The target is a Rieske (2Fe-2S) protein from Nocardia.

Target sequence: MNTSGEAIEFDPDSVRRAPRAVWPDTFQATANGRHYAIFRSGAKSFAVERFCPHKGADLTRRGLPDFGLGVVTCLAHAHAYRLSDGACTRADSCKVLPVFPVDPTMPTPTEPEETT

Starting nanobody, numbered sequentially along the chain: QVQLVESGGGLVQAGGSLRLSCGASGTISSFLLMGWYRQASGKQRELVASITRSGSTNYADSVKGRFTISRDNAKNTVYLQMNSLKPEDTAVYYCKAIRSSYSDYVEYWGQGTQVTVSS

Backbone model:
């Protein structure tokens, strides 16, 4: 989580539900020329840079948050990052994945509607 | 190999309740994510609910407040308590589970159980 507490202001209309995400409430977005993955569970949410710092796996597909454990896991190689400081939790420590708060008023895209 | 087996489906009157269960056969493994999806006739399969190892949940908007997902790690089982059932909840309900792997995750699906809600 960002120590300043300020949420990222994403580019207008850039927030989209991520296709093929392991975690259903996963979104992709952009801000200031960077790409982000956003994870939500009820009222809780956070963002990370989209690509895992280990080997670049797309976290909008392979990211799995666990808010009770306080981690997000990249399922490509099972690297878990603490939501509090972005530190990798494996014994063979990898790079940091910075974690950012998300504005709780951020609009979420509706799921595609089945036609009648 | 791991197989997921659903049970608890059936026919119920609108306003009624059902409890679905999904157990993993074979060696108990640590699933990072378990969940329920459903598919009504002529529609795409949709998320109903999912739950992480620590109990973090995600629900479809259409079921919030009526359905509750839970898991029993000692029994390697995930449950879906469905209350205040409506005819639009009629569907085949599928169990899903995900475990980690060193090269990628592995995804398992059950065969499905029919839930029919009559008006």
């Amino acid at each position: 989580m960002n120590t300043s507490g300020e949420a990222i202001e994403f580019d207008p209309d850039s927030v989209r539900r991520a296709p093929r995400a392991v975690w259903p409430d996963t979104f992709q977005a952009t801000a200031n020329g960077r790409h982000y993955a956003i994870f939500r569970s009820g009222a809780k949410s956070f963002a990370v840079e989209r690509f895992c710092p280990h080997k670049g796996a797309d976290l909008t597909r392979r990211g799995l948050p666990d808010f009770g454990l306080g981690v997000v896991t990249c399922l490509a190689h099972a690297h878990a990052y603490r939501l509090s400081d972005g530190a990798c939790t494996r014994a063979d420590s990898c790079k940091v994945l910075p974690v950012f708060p998300v504005d709780p008023t951020m609009p979420t895209p509706t799921e595609p509607e089945e036609t009648t | 190999q791991v197989q997921l087996v659903e049970s608890g489906g059936g026919l119920v009157q609108a306003g009624g309740s059902l409890r679905l269960s999904c157990g993993a056969s074979g060696t108990i493994s640590s699933f990072l994510l378990m969940g329920w999806y459903r598919q009504a006739s002529g529609k795409q399969r949709e998320l109903v609910a999912s739950i992480t190892r620590s109990g973090s949940t995600n629900y479809a908007d259409s079921v919030k407040g009526r359905f509750t997902i839970s898991r029993d790690n000692a029994k390697n089982t995930v449950y879906l308590q469905m209350n205040s059932l409506k005819p639009e909840d009629t569907a085949v309900y599928y169990c899903k589970a995900i475990r980690s792997s060193y090269s990628d995750y592995v995804e398992y699906w059950g065969q499905g159980t029919q839930v029919t809600v009559s008006s």

All structures and effects described here come from computation rather than measurement, and real binding may differ.

## Design 1: Leu33 and Thr52

Q: Do Leu33Phe and Thr52Val together improve or worsen predicted binding?

A: They worsen it greatly, leaving no reliable pose. The binder's Leu33, in CDR1, rests against target Trp23 and Leu64, while its Thr52, in CDR2, touches Trp23 and hydrogen-bonds to Asp66. Phenylalanine adds bulk and valine removes a hydroxyl, so either could be responsible.

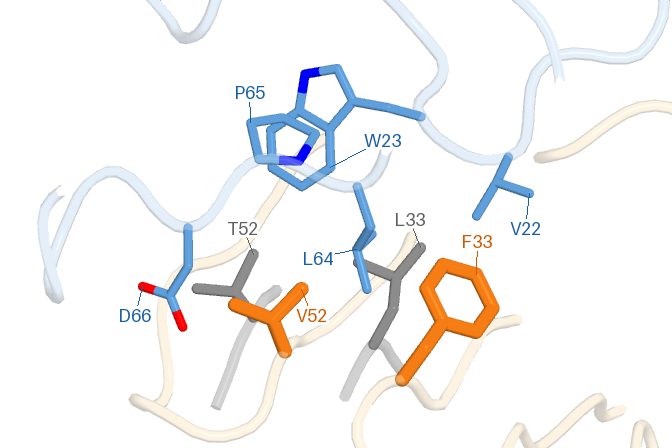
Leu33Phe and Thr52Val near target Trp23, Leu64 and Asp66, with old side chains gray, new ones orange and target residues blue. Throughout, dashed lines are the polar contacts of just the one model drawn; some don't hold up in repeat predictions, and the text doesn't count them.

## Design 2: Ser56 and Ser101

Q: Is the Ser56Gly, Ser101Glu variant predicted to bind more strongly than the best design so far?

A: No, far more weakly. Binder Ser56 hydrogen-bonds to the backbone of target Phe67 and Gly68, whereas Ser101, in CDR3, only grazes Leu75 and Ala76. The variant cannot be placed with confidence. Losing the Ser56 hydroxyl is a plausible cause, though the new charge may also matter.

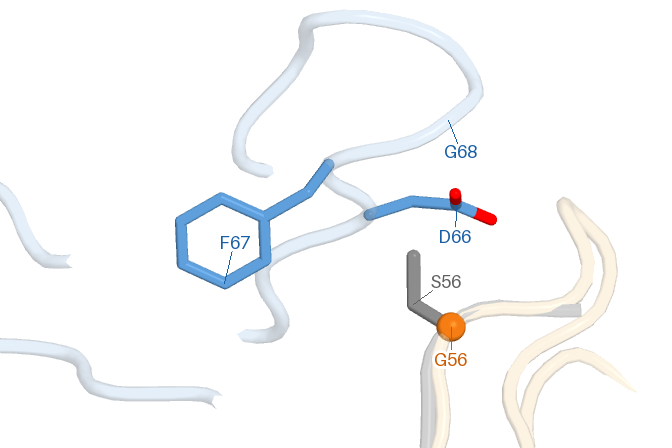
Ser56Gly overlaid on the earlier pose, beside target Asp66, Phe67 and Gly68.

## Design 3: Thr57

Q: I'm deciding whether to order Thr57Ser. Is it expected to bind better or worse?

A: Better, and it becomes the best design so far. This CDR2 residue hydrogen-bonds to target Ser41 through its backbone, both before and after losing its methyl group. The contacts don't explain the gain.

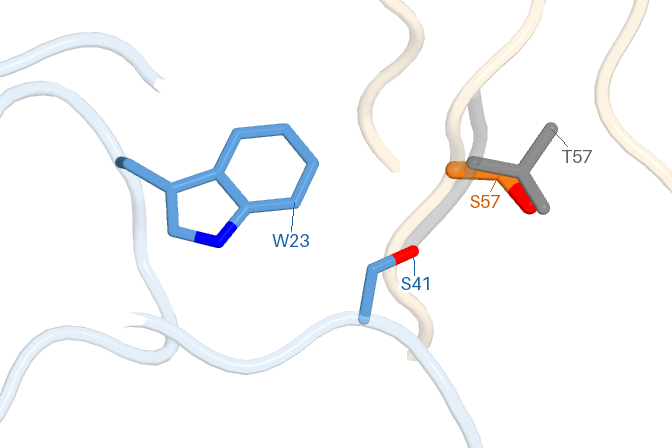
Thr57Ser with target Trp23 and Ser41.

## Design 4: Asn58

Q: Would Asn58Ala make a stronger or a weaker candidate?

A: Weaker, the prediction says. Binder Asn58, in CDR2, lies against target Trp23 and Asp25 and hydrogen-bonds to the latter. Alanine touches Trp23 and Pro24 instead, and the pose shifts. The lost hydrogen bond may have been helping to hold this arrangement.

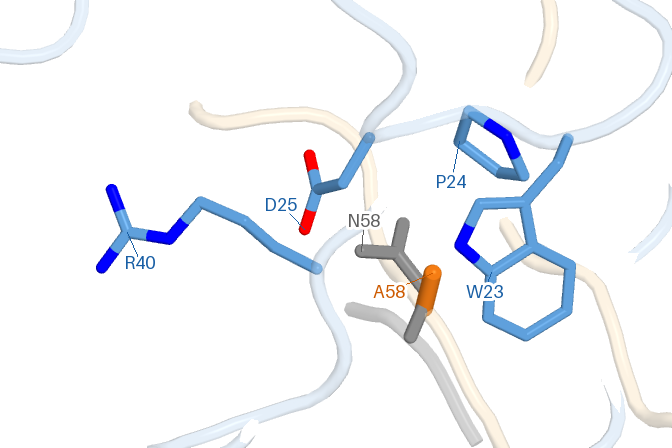
Asn58Ala with target Trp23, Pro24 and Asp25.

## Design 5: Leu33

Q: If we make Leu33Pro, do we lose predicted affinity?

A: Yes, it falls sharply, and no dependable pose remains. In the best design so far, Leu33 reaches a hydrophobic patch of target Val22, Trp23 and Leu64. Proline is shorter and constrains the backbone, so it probably spoils that packing or the local shape.

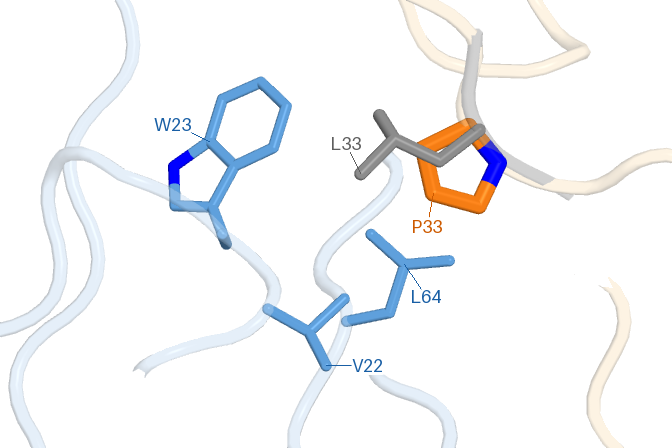
Leu33Pro overlaid on the earlier pose, near target Val22, Trp23 and Leu64.

## Design 6: Ser56 and Tyr105

Q: Does pairing Ser56Gly with Tyr105Leu help or hurt modelled binding?

A: It hurts badly, and the pose becomes uncertain. Glycine cannot make the side-chain bond from Ser56 to the target's Phe67 backbone, and leucine lacks the broad ring that Tyr105, in CDR3, lays against target Val22 and Leu75. Both designs with Gly56 fare poorly, but neither tests it alone.

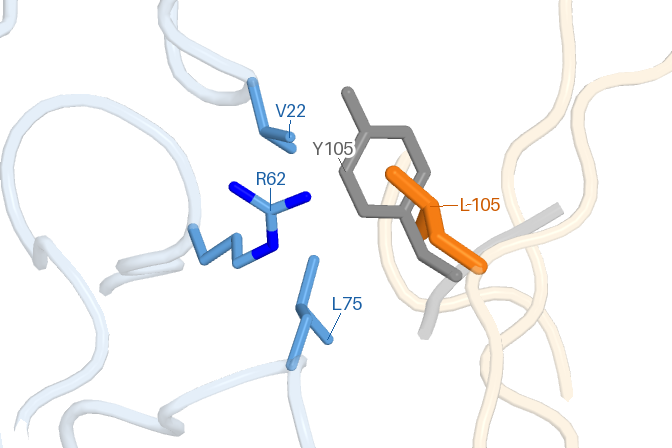
Tyr105Leu overlaid on the earlier pose, near target Val22, Arg62 and Leu75.

## Design 7: Thr52 and Asp104

Q: Is the Thr52His, Asp104Asn variant a stronger binder in the model?

A: No, much weaker, with no trustworthy pose. Histidine puts a ring where the small Thr52 bonds to target Asp66. Asparagine removes the charge behind the CDR3 salt bridge from Asp104 to target Arg62. Either replacement could account for the drop.

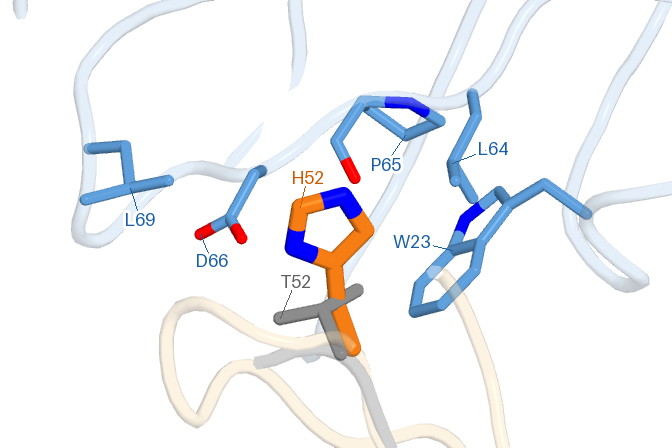
Thr52His overlaid on the earlier pose, near target Trp23, Leu64 and Asp66.

## Design 8: Leu32 and Leu33

Q: Suppose I order Leu32Ile with Leu33Gln. Should I expect better or worse binding?

A: Far worse; the model finds no convincing pose. Both CDR1 leucines touch target Leu64, and Leu33 also meets Val22 and Trp23. Isoleucine stays hydrophobic, while glutamine brings a polar amide to this greasy patch. That makes glutamine the likelier culprit, though the effects aren't separated.

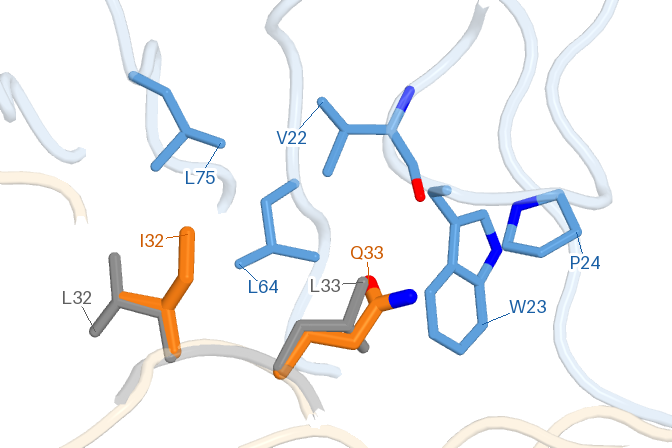
Leu32Ile and Leu33Gln overlaid on the earlier pose, near target Val22, Trp23 and Leu64.

## Design 9: Ser101

Q: Would Ser101Lys be a stronger or a weaker candidate?

A: Weaker, going by the prediction. Serine and lysine both only brush target Leu75 and Ala76. The long, positive side chain gains no clear partner, and the contacts leave the decline unexplained.

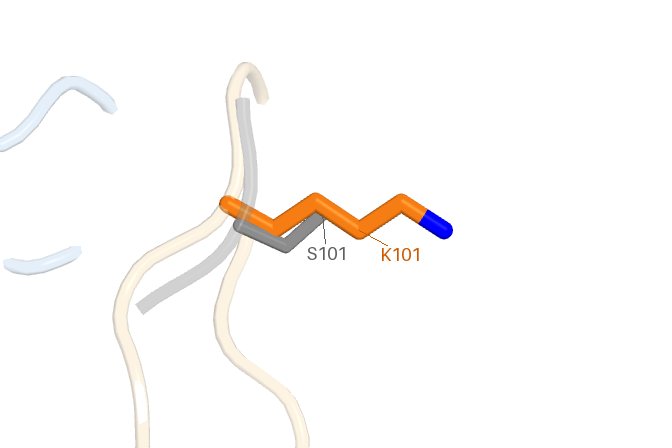
Ser101Lys, with no target residue close enough to be drawn.

## Design 10: Thr52 and Ser57

Q: Do Thr52Tyr and Ser57Ile cost us predicted affinity?

A: Yes, a great deal, and no credible pose emerges. Tyrosine may be too large for the place Thr52 occupies against target Trp23 and Asp66. Isoleucine could in principle keep the backbone bond from position 57 to target Ser41, but its own effect is unknown.

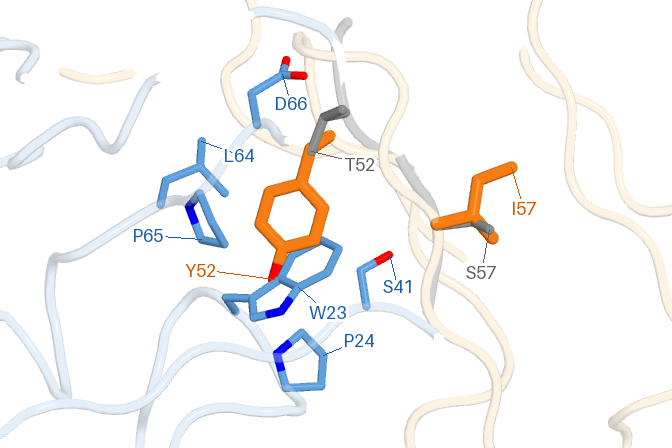
Thr52Tyr and Ser57Ile overlaid on the earlier pose, near target Trp23, Ser41 and Asp66.

## Design 11: Ser100 and Ser103

Q: Do Ser100His and Ser103Thr raise or lower predicted binding?

A: They lower it steeply, leaving the placement unresolved. These CDR3 serines make only glancing contact, Ser100 with target Ala78 and Ser103 with Ala76. Larger side chains might crowd the edge or reshape the loop, but such light contacts offer no clear explanation.

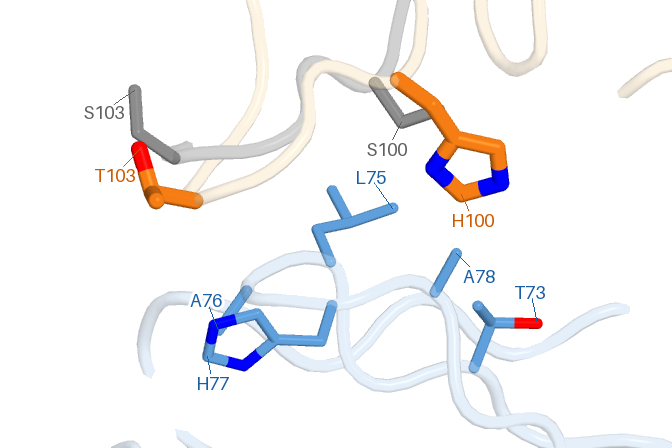
Ser100His and Ser103Thr near target Leu75, Ala76, His77 and Ala78.

## Design 12: Leu33 and Ser54

Q: Is the Leu33Phe, Ser54Tyr variant expected to bind more tightly than the best design so far?

A: No, far less tightly, with no settled pose. Binder Ser54, in CDR2, hydrogen-bonds to target Asp66 and the Gly68 backbone while nestling against Gly68 and Leu69. Tyrosine would hold its hydroxyl much farther out, and phenylalanine could crowd the patch Leu33 covers. Either may be at fault.

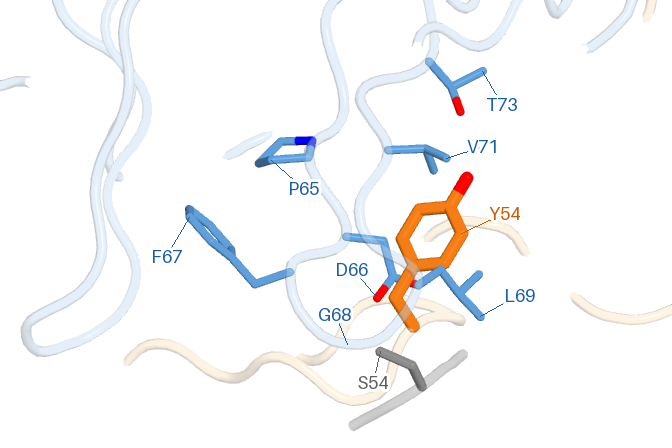
Ser54Tyr overlaid on the earlier pose, near target Asp66, Gly68 and Leu69.

## Design 13: Leu32 and Ile98

Q: If I order Leu32Phe with Ile98Val, is predicted binding better or worse?

A: Much worse, and the model cannot dock it reliably. Leu32 sits against target Leu64, and Ile98, in CDR3, against target Val22. Both replacements stay hydrophobic, one larger and one smaller, which suggests that size matters at one or both sites.

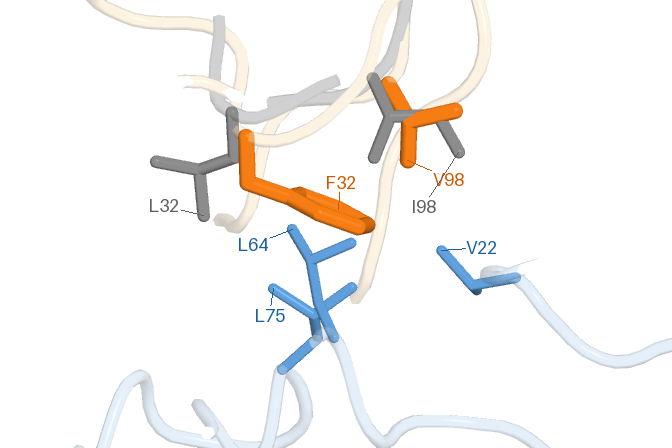
Leu32Phe and Ile98Val overlaid on the earlier pose, near target Val22, Leu64 and Leu75.

## Design 14: Ser54

Q: Does Ser54Lys make a stronger or a weaker candidate?

A: A far weaker one in the model, without a reliable pose. Lysine might seem a good match for the target's acidic Asp66, but serine already bonds to it and to the Gly68 backbone at short range. This single replacement suggests that a compact hydroxyl suits the site better than a long, charged chain.

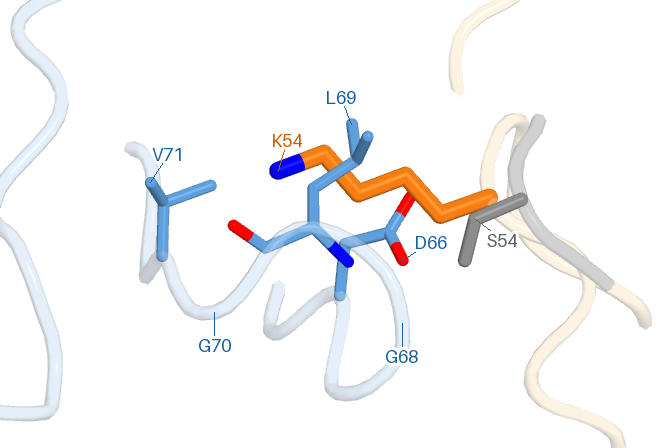
Ser54Lys overlaid on the earlier pose, near target Asp66, Gly68 and Leu69.

## Design 15: Arg53

Q: If we make Arg53Phe, does predicted affinity fall?

A: No, it rises, and this becomes the best design so far. Arg53, in CDR2, hardly reaches target Asp66, whereas Phe53 hydrogen-bonds to it through the backbone. Since the ring cannot supply that bond itself, it may help by settling the loop.

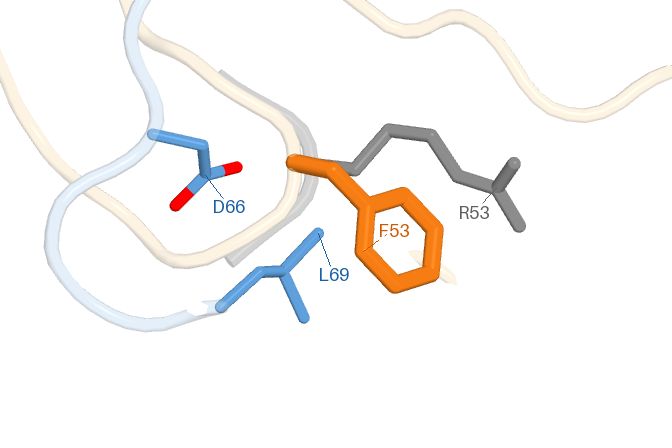
Arg53Phe with target Asp66 and Leu69.

## Design 16: Leu32 and Ser56

Q: Do Leu32Val and Ser56Thr improve or worsen modelled binding?

A: They improve it, and both are carried forward. Val32 keeps the contact with target Leu64. Thr56 keeps the hydrogen bond to the target's Phe67 backbone and adds packing against Trp23 and Phe67, plausibly thanks to its extra methyl, though the gain belongs to the pair. Elsewhere, binder Asn58 loses its hydrogen bond to target Asp25.

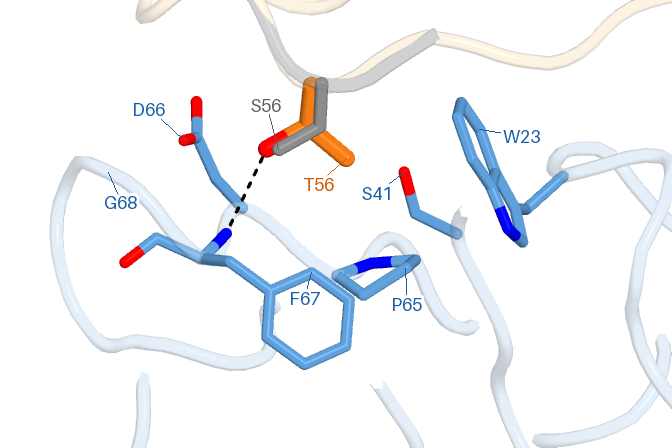
Ser56Thr with target Trp23, Asp66, Phe67 and Gly68.

## Design 17: Ser57 and Asn58

Q: Is the Ser57Thr, Asn58Ala variant a stronger predicted binder than the best design so far?

A: Yes, stronger, and it takes the lead. The restored Thr57 keeps the backbone bond to target Ser41. Ala58 trades contact with target Asp25 for Pro24 while staying against Trp23, and binder Ser50 now touches Pro24 too. Asn58Ala hurt in design 4, but here the Asp25 bond is already gone, so alanine may have less to lose. Thr57 could also contribute.

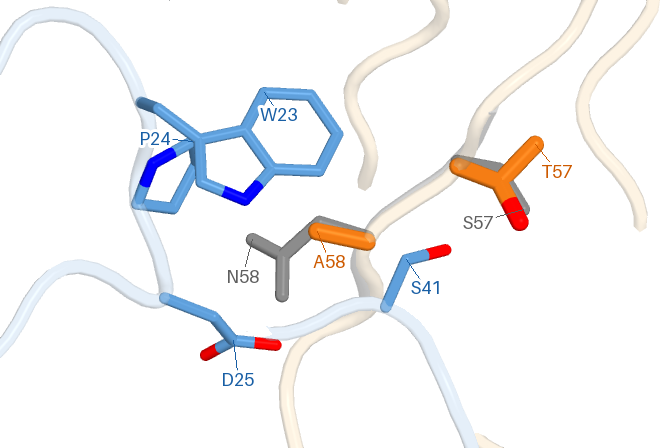
Ser57Thr and Asn58Ala with target Trp23, Pro24, Asp25 and Ser41.

## Design 18: Ser54 and Tyr102

Q: I'm weighing Ser54Leu with Tyr102Asp. Is it predicted to bind better or worse?

A: Far worse, with no dependable pose. Leucine lacks the hydroxyl Ser54 offers to target Asp66 and Gly68. Aspartate could in theory pair with target Arg90, but it gives up the ring that Tyr102, in CDR3, rests there. The result fits the earlier trouble at position 54 without isolating it.

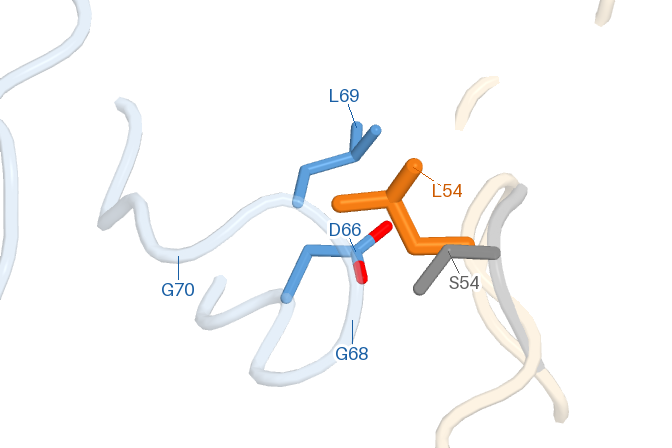
Ser54Leu overlaid on the earlier pose, near target Asp66, Gly68 and Leu69.

## What the target wants

Design 17 is the best overall. It carries Leu32Val, Arg53Phe, Ser56Thr and Asn58Ala, and is predicted to bind far better than the start, with a confidently modelled interface.

Final sequence: QVQLVESGGGLVQAGGSLRLSCGASGTISSFVLMGWYRQASGKQRELVASITFSGTTAYADSVKGRFTISRDNAKNTVYLQMNSLKPEDTAVYYCKAIRSSYSDYVEYWGQGTQVTVSS

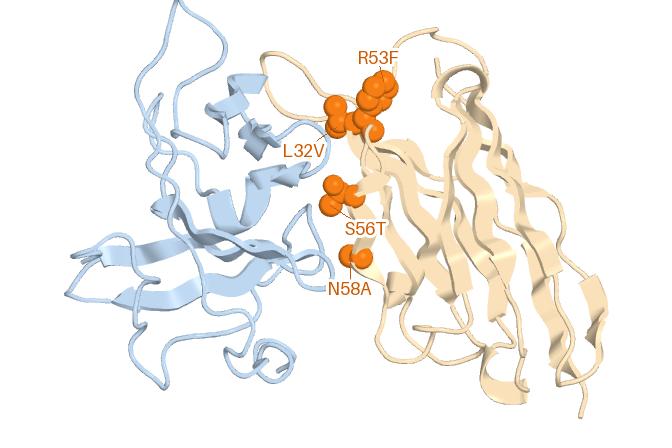
The whole final complex, with the target pale blue, the binder pale orange and side chains that differ from the start as orange spheres.

The predictions favor small hydroxyl side chains in CDR2, facing the target's Asp66 to Leu69 stretch. Binder Thr52, Ser54 and Thr56 all hydrogen-bond to Asp66 in the final model, and position 57 holds target Ser41 through its backbone. Phenylalanine is preferred to arginine at 53, although its backbone bond is not evident in the final complex.

Against target Val22, Trp23, Pro24 and Leu64, they favor modest nonpolar side chains: binder Val32, Leu33, framework Leu47 and, depending on its neighbors, Ala58. In CDR3, the best model keeps Asp104 paired with target Arg62, Tyr102 against Arg90, and Tyr105 against Val22, Arg62 and Leu75, though none was replaced alone.

The clearest things to avoid are proline at 33 and lysine at 54 or 101, each predicted to hurt by itself. Paired replacements also warn, less conclusively, against aromatic rings at 32, 33, 52 or 54, glycine at 56, and enlarging the CDR3 serines.